A binding site that mixes hydrocarbon, charge and exposed backbone poses a problem of matching. Nonpolar side chains need covering, arginines need partners for their charge or their long stems, and glycine loops offer little except backbone hydrogen bonds. The target here, a KilA-N domain-containing protein from Enterobacteriaceae, presented all three to an antibody Fv. Every structure and outcome below was computed, and none was measured.

Target sequence: MNNLMVIDGIEVRRDAYGRYSLNDLHRAAGSLDKHKPAFWLRNEQTERLISELQICNSVNIEPVNVIRGGNNQGTYVCKELVYAYAMWIPELLKLLDTVH

Starting heavy and light chains: VH: QVQLVQSGAEVKKPGASVKVSCKASGYTSDDVDIHWVRQAPGQRLEWMGWIVLYIPVTRYSQKFQDRVTITRDTSTTTAYMELSSLRSEDTAVYYCALQEFDEDGSYINIWGQGTMVTVSS VL: DIVMTQSPDSLAVSLGERATINCKSSQSLLDTNNQKNALAWYQQKPGQPPNLLIYWASTRASGVPDRFSGSGSGTDFTLTISSLQAEDVAVYYCHQYWNDPVTFGGGTKVEIK

The two are predicted to dock like this:
Amino acid sequence: MNNLMVIDGIEVRRDAYGRYSLNDLHRAAGSLDKHKPAFWLRNEQTERLISELQICNSVNIEPVNVIRGGNNQGTYVCKELVYAYAMWIPELLKLLDTVH
Amino acid sequence: QVQLVQSGAEVKKPGASVKVSCKASGYTSDDVDIHWVRQAPGQRLEWMGWIVLYIPVTRYSQKFQDRVTITRDTSTTTAYMELSSLRSEDTAVYYCALQEFDEDGSYINIWGQGTMVTVSS
Amino acid sequence: DIVMTQSPDSLAVSLGERATINCKSSQSLLDTNNQKNALAWYQQKPGQPPNLLIYWASTRASGVPDRFSGSGSGTDFTLTISSLQAEDVAVYYCHQYWNDPVTFGGGTKVEIK
């Protein structure tokens, strides 16, 4: 079930497996260069978290996917990684709290 | 100056495997893919797959998915393509190619020099 | 997959004359985010890797001579060499990067008549 997520007027797109667009989350958080998804994804801590999720994922869905074509290009991540990204960006974490 | 440097030519027997390396340097984008494309003598370019250099995501051609494995080492910015169960029709030049994703571009710009793989009994 | 069809398969042109190569895609290559067509043209000389000539259908890559031009939109694209030179003898490929997987045309061999 893939409910629509809207943060600060920005729709956070979902892929076919319900993963969330990091690119849309970045935009919702203000699009600051220091918060680019690519920088966060290259962090050693993020790499370890992705590896742990790959091993422990009971639903057998990869925690990260990349769409390289079409209108919905970007990096899509599971819900656990959305919260991890939000913890890296205090402004986004505050926005996520107000939605819930 | 963007550069892709591939490992040297290989001669293999049918049934063996080959692993070709591709080291990328000089690109400026934080988001890049390495593509693997082969070309048999006198034939068209044939796409095999891609890997995101900094994220563990790969995509394979349906034709090759049972025999090809693409990997990378982010610390050396190197991609690898391993093709198993080789046969004579796998004789080709194997290219890597860089696709940078930035504000103005998502096209393949730079190609490696190519690695000749010859499969003969 | 987007099928890329080039025509002709080979082309013989006198020095200084115009060479025209066509490429047709099975789907539109228009990137609706930036309103550009995700089509590139490559030149490949014997024993060499492909070399980028044109991207976004009509933008000439750095260092590419003015005699090379690209045109077209949607599904129909053209590479034109306005005055063929001896060093232009090569195989030319169109290439789409709109949808995964990326795909290539079958190539057009250009020779001197």
């Amino acid at each position: 079930m893939n409910n629509l997520m809207v943060i600060d007027g920005i729709e956070v797109r979902r892929d076919a497996y319900g993963r969330y667009s990091l690119n849309d989350l970045h935009r919702a958080a203000g699009s600051l260069d220091k918060h680019k998804p690519a920088f966060w994804l290259r962090n050693e801590q993020t790499e370890r978290l992705i590896s742990e999720l790959q091993i422990c994922n009971s639903v057998n869905i990869e925690p990260v996917n990349v769409i390289r074509g079409g209108n919905n290009q970007g990096t899509y991540v599971c819900k656990e990684l959305v919260y991890a990204y939000a913890m890296w960006i205090p402004e986004l974490l505050k926005l996520l709290d107000t939605v819930h | 100056q963007v550069q892709l440097v591939q490992s040297g030519a290989e001669v293999k027997k049918p049934g063996a495997s080959v692993k070709v390396s591709c080291k990328a340097s000089g690109y400026t984008s934080d988001d890049v893919d390495i593509h693997w494309v082969r070309q048999a003598p006198g034939q068209r370019l044939e796409w095999m797959g891609w890997i995101v250099l900094y994220i563990p995501v790969t995509r394979y051609s349906q034709k090759f998915q049972d025999r090809v494995t693409i990997t990378r080492d982010t610390s050396t910015t190197t991609a690898y393509m391993e093709l198993s169960s080789l046969r004579s029709e796998d004789t080709a030049v194997y290219y890597c190619a860089l696709q940078e994703f930035d504000e103005d571009g998502s096209y393949i710009n730079i190609w490696g020099q190519g690695t000749m793989v010859t499969v003969s009994s | 997959d987007i099928v890329m069809t080039q025509s002709p398969d080979s082309l013989a042109v006198s020095l200084g004359e115009r060479a025209t190569i066509n490429c047709k895609s099975s789907q539109s290559l228009l990137d609706t985010n930036n309103q550009k067509n995700a089509l590139a043209w490559y030149q490949q000389k014997p024993g060499q890797p492909p070399n980028l000539l044109i991207y976004w259908a009509s933008t000439r890559a750095s260092g590419v001579p003015d005699r090379f031009s690209g045109s077209g939109s949607g599904t129909d694209f053209t590479l034109t060499i306005s005055s063929l030179q001896a060093e232009d003898v090569a195989v030319y490929y169109c290439h789409q990067y709109w949808n995964d997987p990326v795909t290539f045309g079958g190539g057009t061999k250009v020779e001197i008549k």

Residues are numbered sequentially along each chain, rather than by an antibody convention. The site comprised the target's helical face around L41 and R42, a strand from V64 to V66, and a loop from R68 to Q73. Each step was compared with the parent, the best design up to that point.

## Step 1: Heavy-chain 33 and 54

Heavy-chain D to S at position 33 and Y to F at position 54 left predicted binding about the same, and the parent was kept. A hydrogen bond replaced D33's salt bridge to target R68, while F54 lay against target R42 as tyrosine had. Neither the charge nor the tyrosine hydroxyl seemed essential.

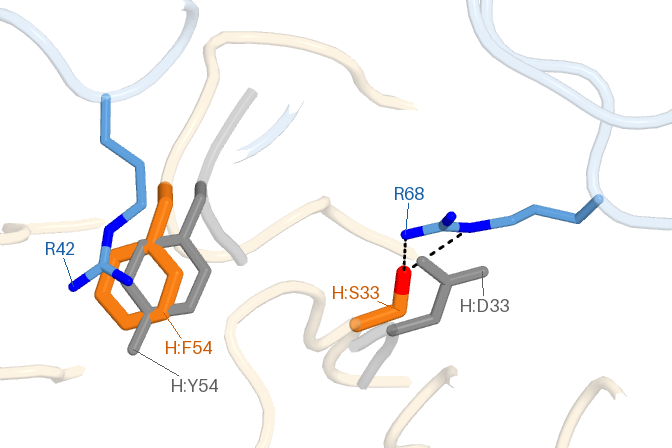
Heavy-chain D33S and Y54F beside target R42 and R68, with old side chains gray, new ones orange and target residues blue. These views use one predicted model apiece and draw its polar contacts as dashes; the text goes by what most predictions agree on, which may be fewer bonds.

## Step 2: Heavy-chain 54, light-chain 99

With heavy-chain Y to S at position 54 and light-chain N to S at position 99, the variant was predicted to bind much more weakly. It could not be placed reliably on the target. Serine lacks the ring that had covered target R42 and is shorter than N99, which had hydrogen-bonded to the backbone of target G70. Either loss could have mattered.

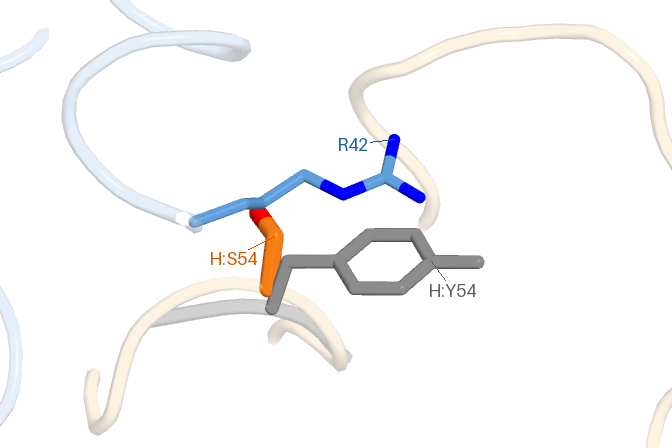
Heavy-chain Y54S near target R42, laid onto the parent's pose.

## Step 3: Heavy-chain 57, light-chain 98

Heavy-chain V to I at position 57 accompanied light-chain W to K at position 98. Much weaker binding was predicted, with no dependable pose. V57 had rested on target V64 and V66, and W98 on target G70 and N71. Isoleucine may have crowded the strand, or a flexible, charged lysine may have replaced the flat ring poorly.

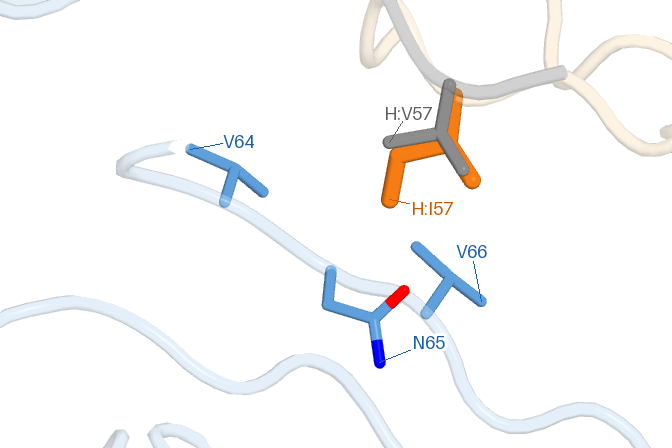
Heavy-chain V57I near target V64, N65 and V66, laid onto the parent's pose.

## Step 4: Heavy-chain 59 and 101

Changing heavy-chain R to N at position 59 and F to L at position 101 gave a variant predicted to bind far more weakly. Its placement was uncertain. R59 had hydrogen-bonded to the backbone of target V66, perhaps beyond asparagine's reach, and F101 had leaned on target R68. The two effects could not be separated.

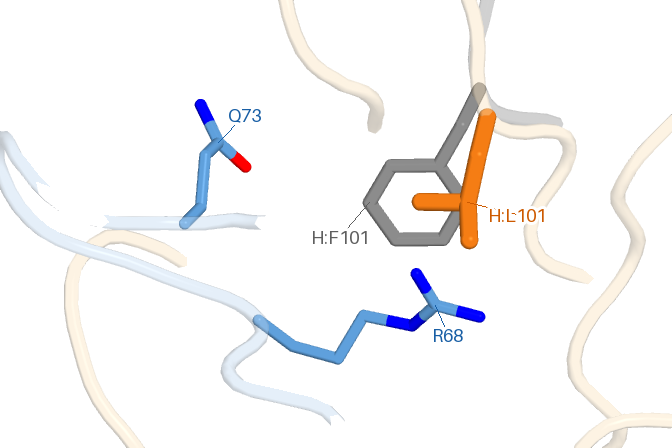
Heavy-chain F101L with target R68 and Q73.

## Step 5: Heavy-chain 52 and 55

The variant with heavy-chain V to T at position 52 and I to V at position 55 was predicted to bind more tightly, and became the parent. V52 had only grazed target V66 and R68, whereas T52 settled against V66. V55 kept isoleucine's contact with target L41 and added target V64. Heavy-chain W50 also reached V66, and light-chain D100 met R68. Together, these small branched residues apparently let CDR-H2 fit the nonpolar strand more closely.

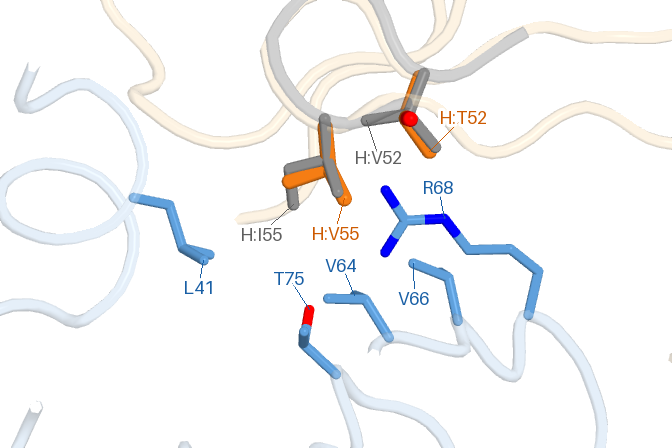
Heavy-chain V52T and I55V among target L41, V64, V66, R68 and T75.

## Step 6: Heavy-chain 31

Heavy-chain D to W at position 31 was predicted to weaken binding. Tryptophan found target P37 and L41, but the salt bridge to target R68 disappeared, as did heavy-chain D30's contact with target F39. The new nonpolar contacts apparently did not repay those losses.

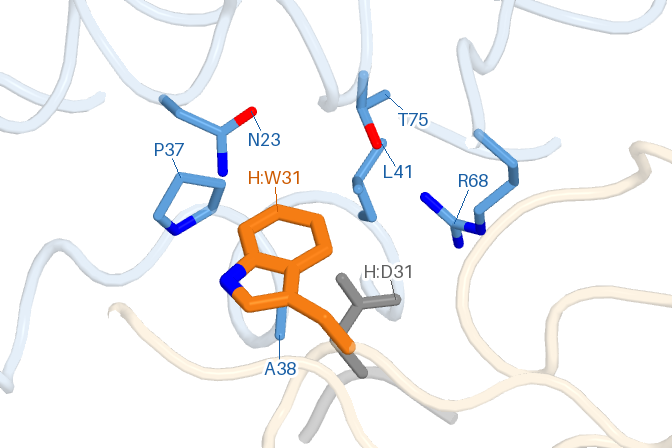
Heavy-chain D31W with target N23, P37, A38, L41, R68 and T75.

## Step 7: Heavy-chain 33, light-chain 100

After heavy-chain D to Q at position 33 and light-chain D to S at position 100, the design was predicted to bind much more weakly. No trustworthy pose emerged. Both aspartates had contacted target R68. Since serine had been tolerated at 33, lost charge there was an incomplete explanation; glutamine's length or the removal of both acids may have contributed.

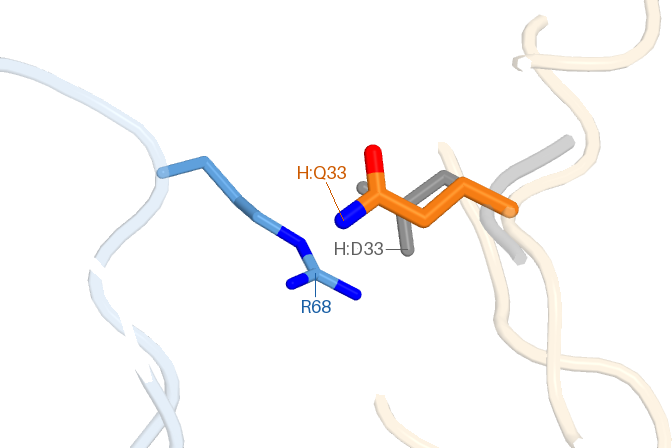
Heavy-chain D33Q near target R68, laid onto the parent's pose.

## Step 8: Light-chain 38

A single mutation, light-chain A to E at position 38, gave a design predicted to bind more tightly, and it was carried forward. Alanine had made no lasting contact. Glutamate hydrogen-bonded to target Q73 and the backbone of target G70, suggesting that a long acceptor suited this exposed loop. Light-chain T32 and N33 gained hydrogen bonds with target N71, and heavy-chain P56 met target I50. The gain came despite the loss of heavy-chain D30's salt bridge to target K36 and light-chain D100's contact with target R68.

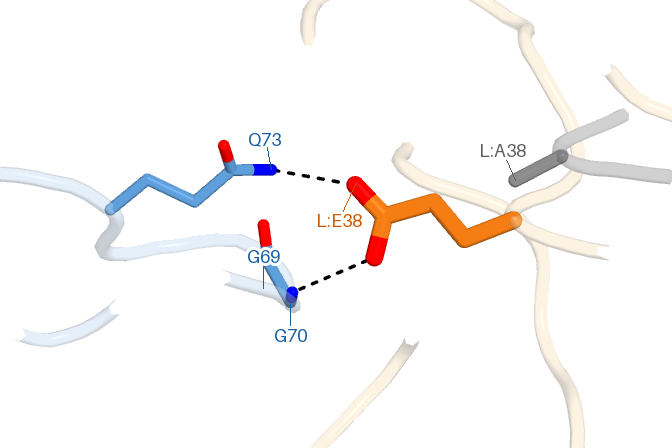
Light-chain A38E beside target G69, G70 and Q73.

## Step 9: Heavy-chain 54, light-chain 98

Heavy-chain Y to G at position 54, paired with light-chain W to F at position 98, was predicted to weaken binding greatly. Glycine left target R42 without its ring. Nearby, heavy-chain P56 left target I50, and V55 replaced V57 against target V64. F98 preserved the backbone hydrogen bond and packing with target G70 but no longer covered target N71.

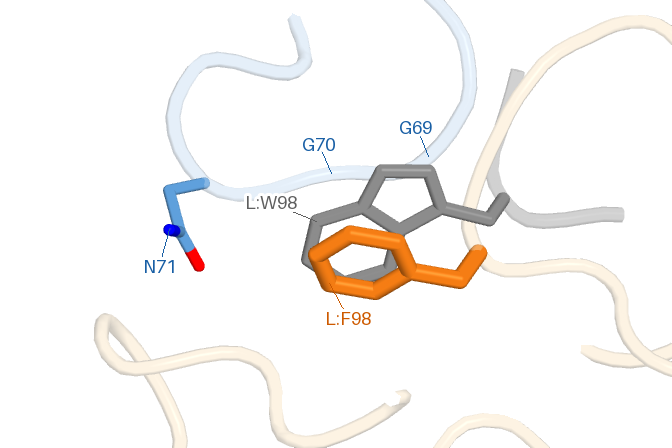
Light-chain W98F with target G69, G70 and N71.

## Step 10: Heavy-chain 52, light-chain 38

Weaker binding was predicted for heavy-chain T to P at position 52 with light-chain E to D at position 38. Both threonine and proline only brushed the target in these models. D38, one carbon shorter than glutamate, lost the hydrogen bonds to target G70 and Q73, suggesting that charge without reach was insufficient. Proline may also have reshaped CDR-H2: heavy-chain P56 gained a backbone hydrogen bond to target Q54, and heavy-chain D30 traded its salt bridge to target R42 for one.

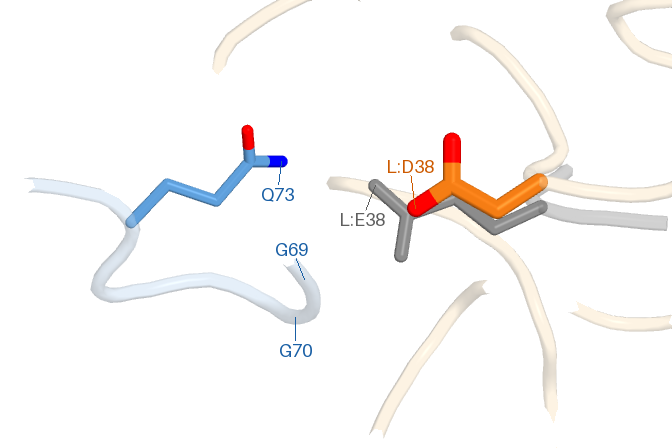
Light-chain E38D beside target G69, G70 and Q73.

## Step 11: Light-chain 33 and 38

With light-chain N to G at position 33 and E to I at position 38, the Fv was predicted to bind more weakly. Neither replacement can hydrogen-bond through a side chain, and the links to target G70, N71 and Q73 vanished, including those from light-chain T32. Extra heavy-chain packing on the target strand apparently could not compensate.

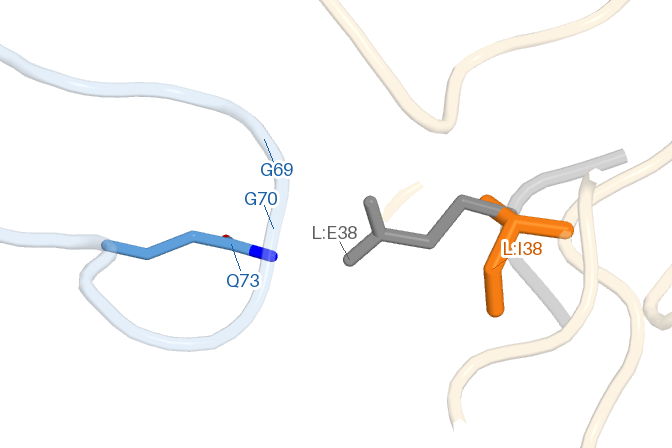
Light-chain E38I beside target G69, G70 and Q73.

## Step 12: Heavy-chain 31, light-chain 33

Heavy-chain D to Q at position 31 and light-chain N to H at position 33 together weakened predicted binding. H33 retained the hydrogen bond to the backbone of target N71 and added packing there. Q31 touched target A38 instead of pairing with target R68. As in step 6, the missing salt bridge was a plausible cause.

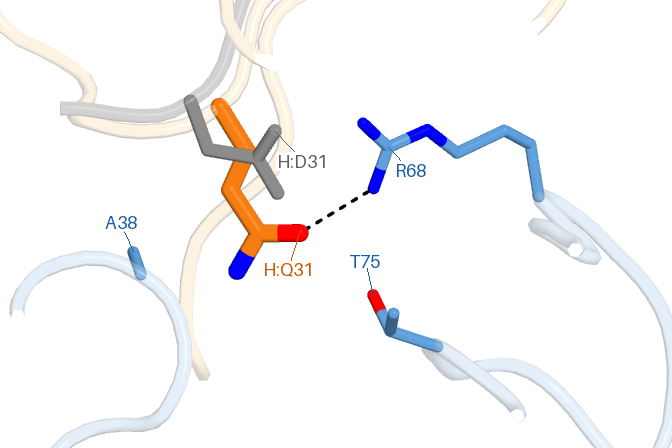
Heavy-chain D31Q with target A38, R68 and T75.

## Step 13: Heavy-chain 55 and 57

The variant carrying heavy-chain V to L at position 55 and V to W at position 57 was predicted to bind far more weakly. Its binding mode was unresolved. The valines had fitted against target L41, V64 and V66, and the larger pair probably overfilled that space.

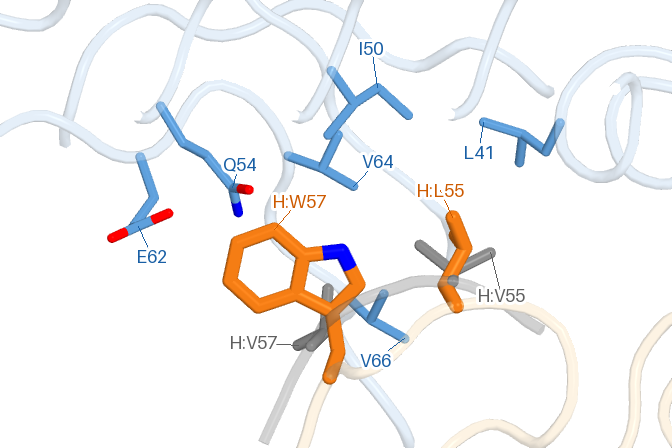
Heavy-chain V55L and V57W among target L41, I50, Q54, E62, V64 and V66.

## Step 14: Light-chain 98

Alone, light-chain W to F at position 98 made little difference to predicted binding, and the parent stayed. The contact with target N71 went, but packing and backbone bonding to target G70 remained. A smaller ring seemed sufficient, which pointed to heavy-chain G54 as the main liability in step 9.

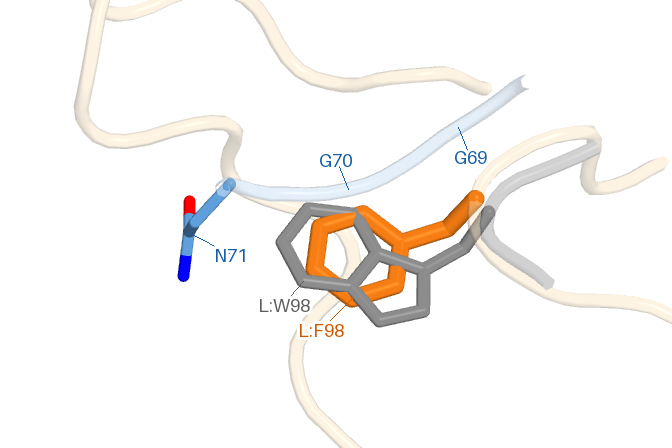
Light-chain W98F with target G69, G70 and N71.

## Step 15: Heavy-chain 101 and 106

Heavy-chain F to N at position 101 and S to G at position 106 produced a new parent, predicted to bind more tightly. N101 lay against target R68 as phenylalanine had, position 106 still made no persistent contact, and heavy-chain V55 regained target V64. These contacts did not clearly explain the gain. A polar neighbor may have suited R68, or glycine may have relaxed CDR-H3.

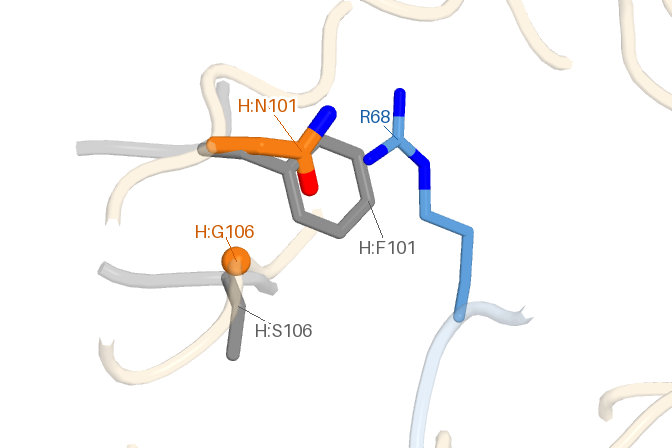
Heavy-chain F101N and S106G with target R68.

## Step 16: Light-chain 32 and 38

Light-chain T to N at position 32, with E to V at position 38, was predicted to bind more weakly. T32's hydrogen bonds to target N71 disappeared, along with E38's hold on target G69, G70 and Q73. Light-chain D31 also released Q73, suggesting that the CDR-L1 contacts supported one another.

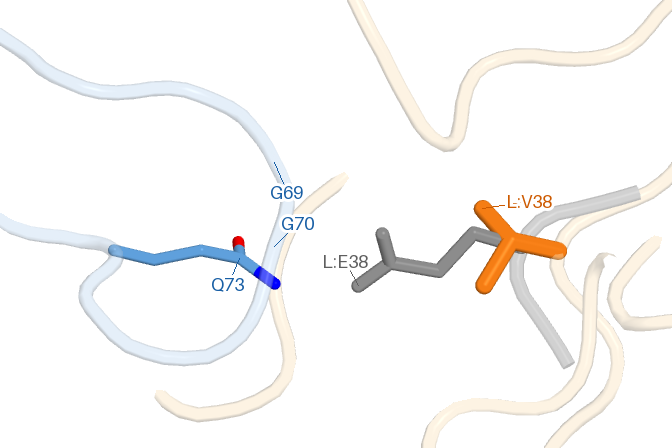
Light-chain E38V beside target G69, G70 and Q73.

## Step 17: Heavy-chain 101, light-chain 98

Combining heavy-chain N to I at position 101 with light-chain W to F at position 98 gave weaker predicted binding. I101 still touched target R68, while F98 gave up target N71 and heavy-chain V55 lost target V64. Because F98 had been tolerated in the previous parent, isoleucine was the likelier cause, although its contacts did not show why.

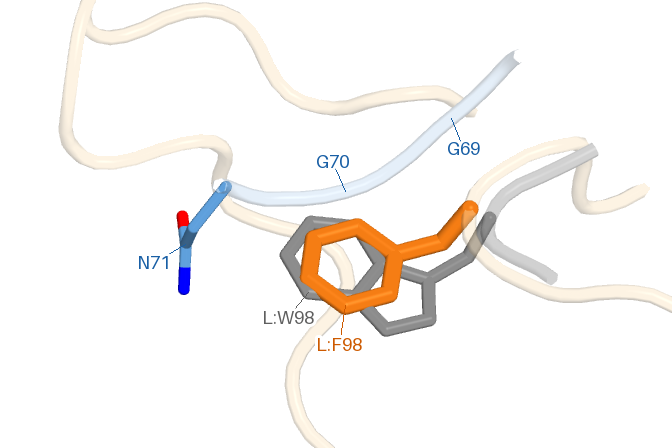
Light-chain W98F with target G69, G70 and N71.

## The resulting design

The best design came from step 15. It carried heavy-chain T52, V55, N101 and G106 and light-chain E38, and was predicted to bind much more tightly than the starting Fv, with a confidently modelled interface.

Final sequences: VH: QVQLVQSGAEVKKPGASVKVSCKASGYTSDDVDIHWVRQAPGQRLEWMGWITLYVPVTRYSQKFQDRVTITRDTSTTTAYMELSSLRSEDTAVYYCALQENDEDGGYINIWGQGTMVTVSS VL: DIVMTQSPDSLAVSLGERATINCKSSQSLLDTNNQKNELAWYQQKPGQPPNLLIYWASTRASGVPDRFSGSGSGTDFTLTISSLQAEDVAVYYCHQYWNDPVTFGGGTKVEIK

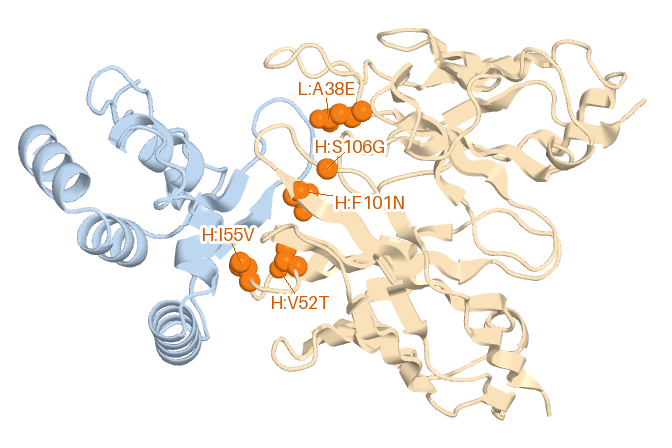
The final complex, with the target pale blue, the binder pale orange and side chains that differ from the start as orange spheres.

On the target's helix and strand, the predictions favored a close fit: compact, branched residues at heavy-chain 52, 55 and 57 against L41, V64 and V66, and an aromatic ring at heavy-chain 54 against R42. Heavy-chain D30 paired with R42, and heavy-chain R59 reached the strand's backbone. Around target R68, they favored aspartate at heavy-chain 31, aspartate or serine at 33, and asparagine at 101 together with glycine at 106.

For the target's G69 to Q73 loop, they favored hydrogen-bonding partners of the right length, most clearly glutamate at light-chain 38, supported by light-chain D31, T32 and N33. Tryptophan or phenylalanine at light-chain 98 covered target G70. The changes to avoid, mostly inferred from paired mutations, were adding bulk against the strand, removing either ring, giving up the heavy-chain D31 salt bridge, and making light-chain 38 shorter or nonpolar.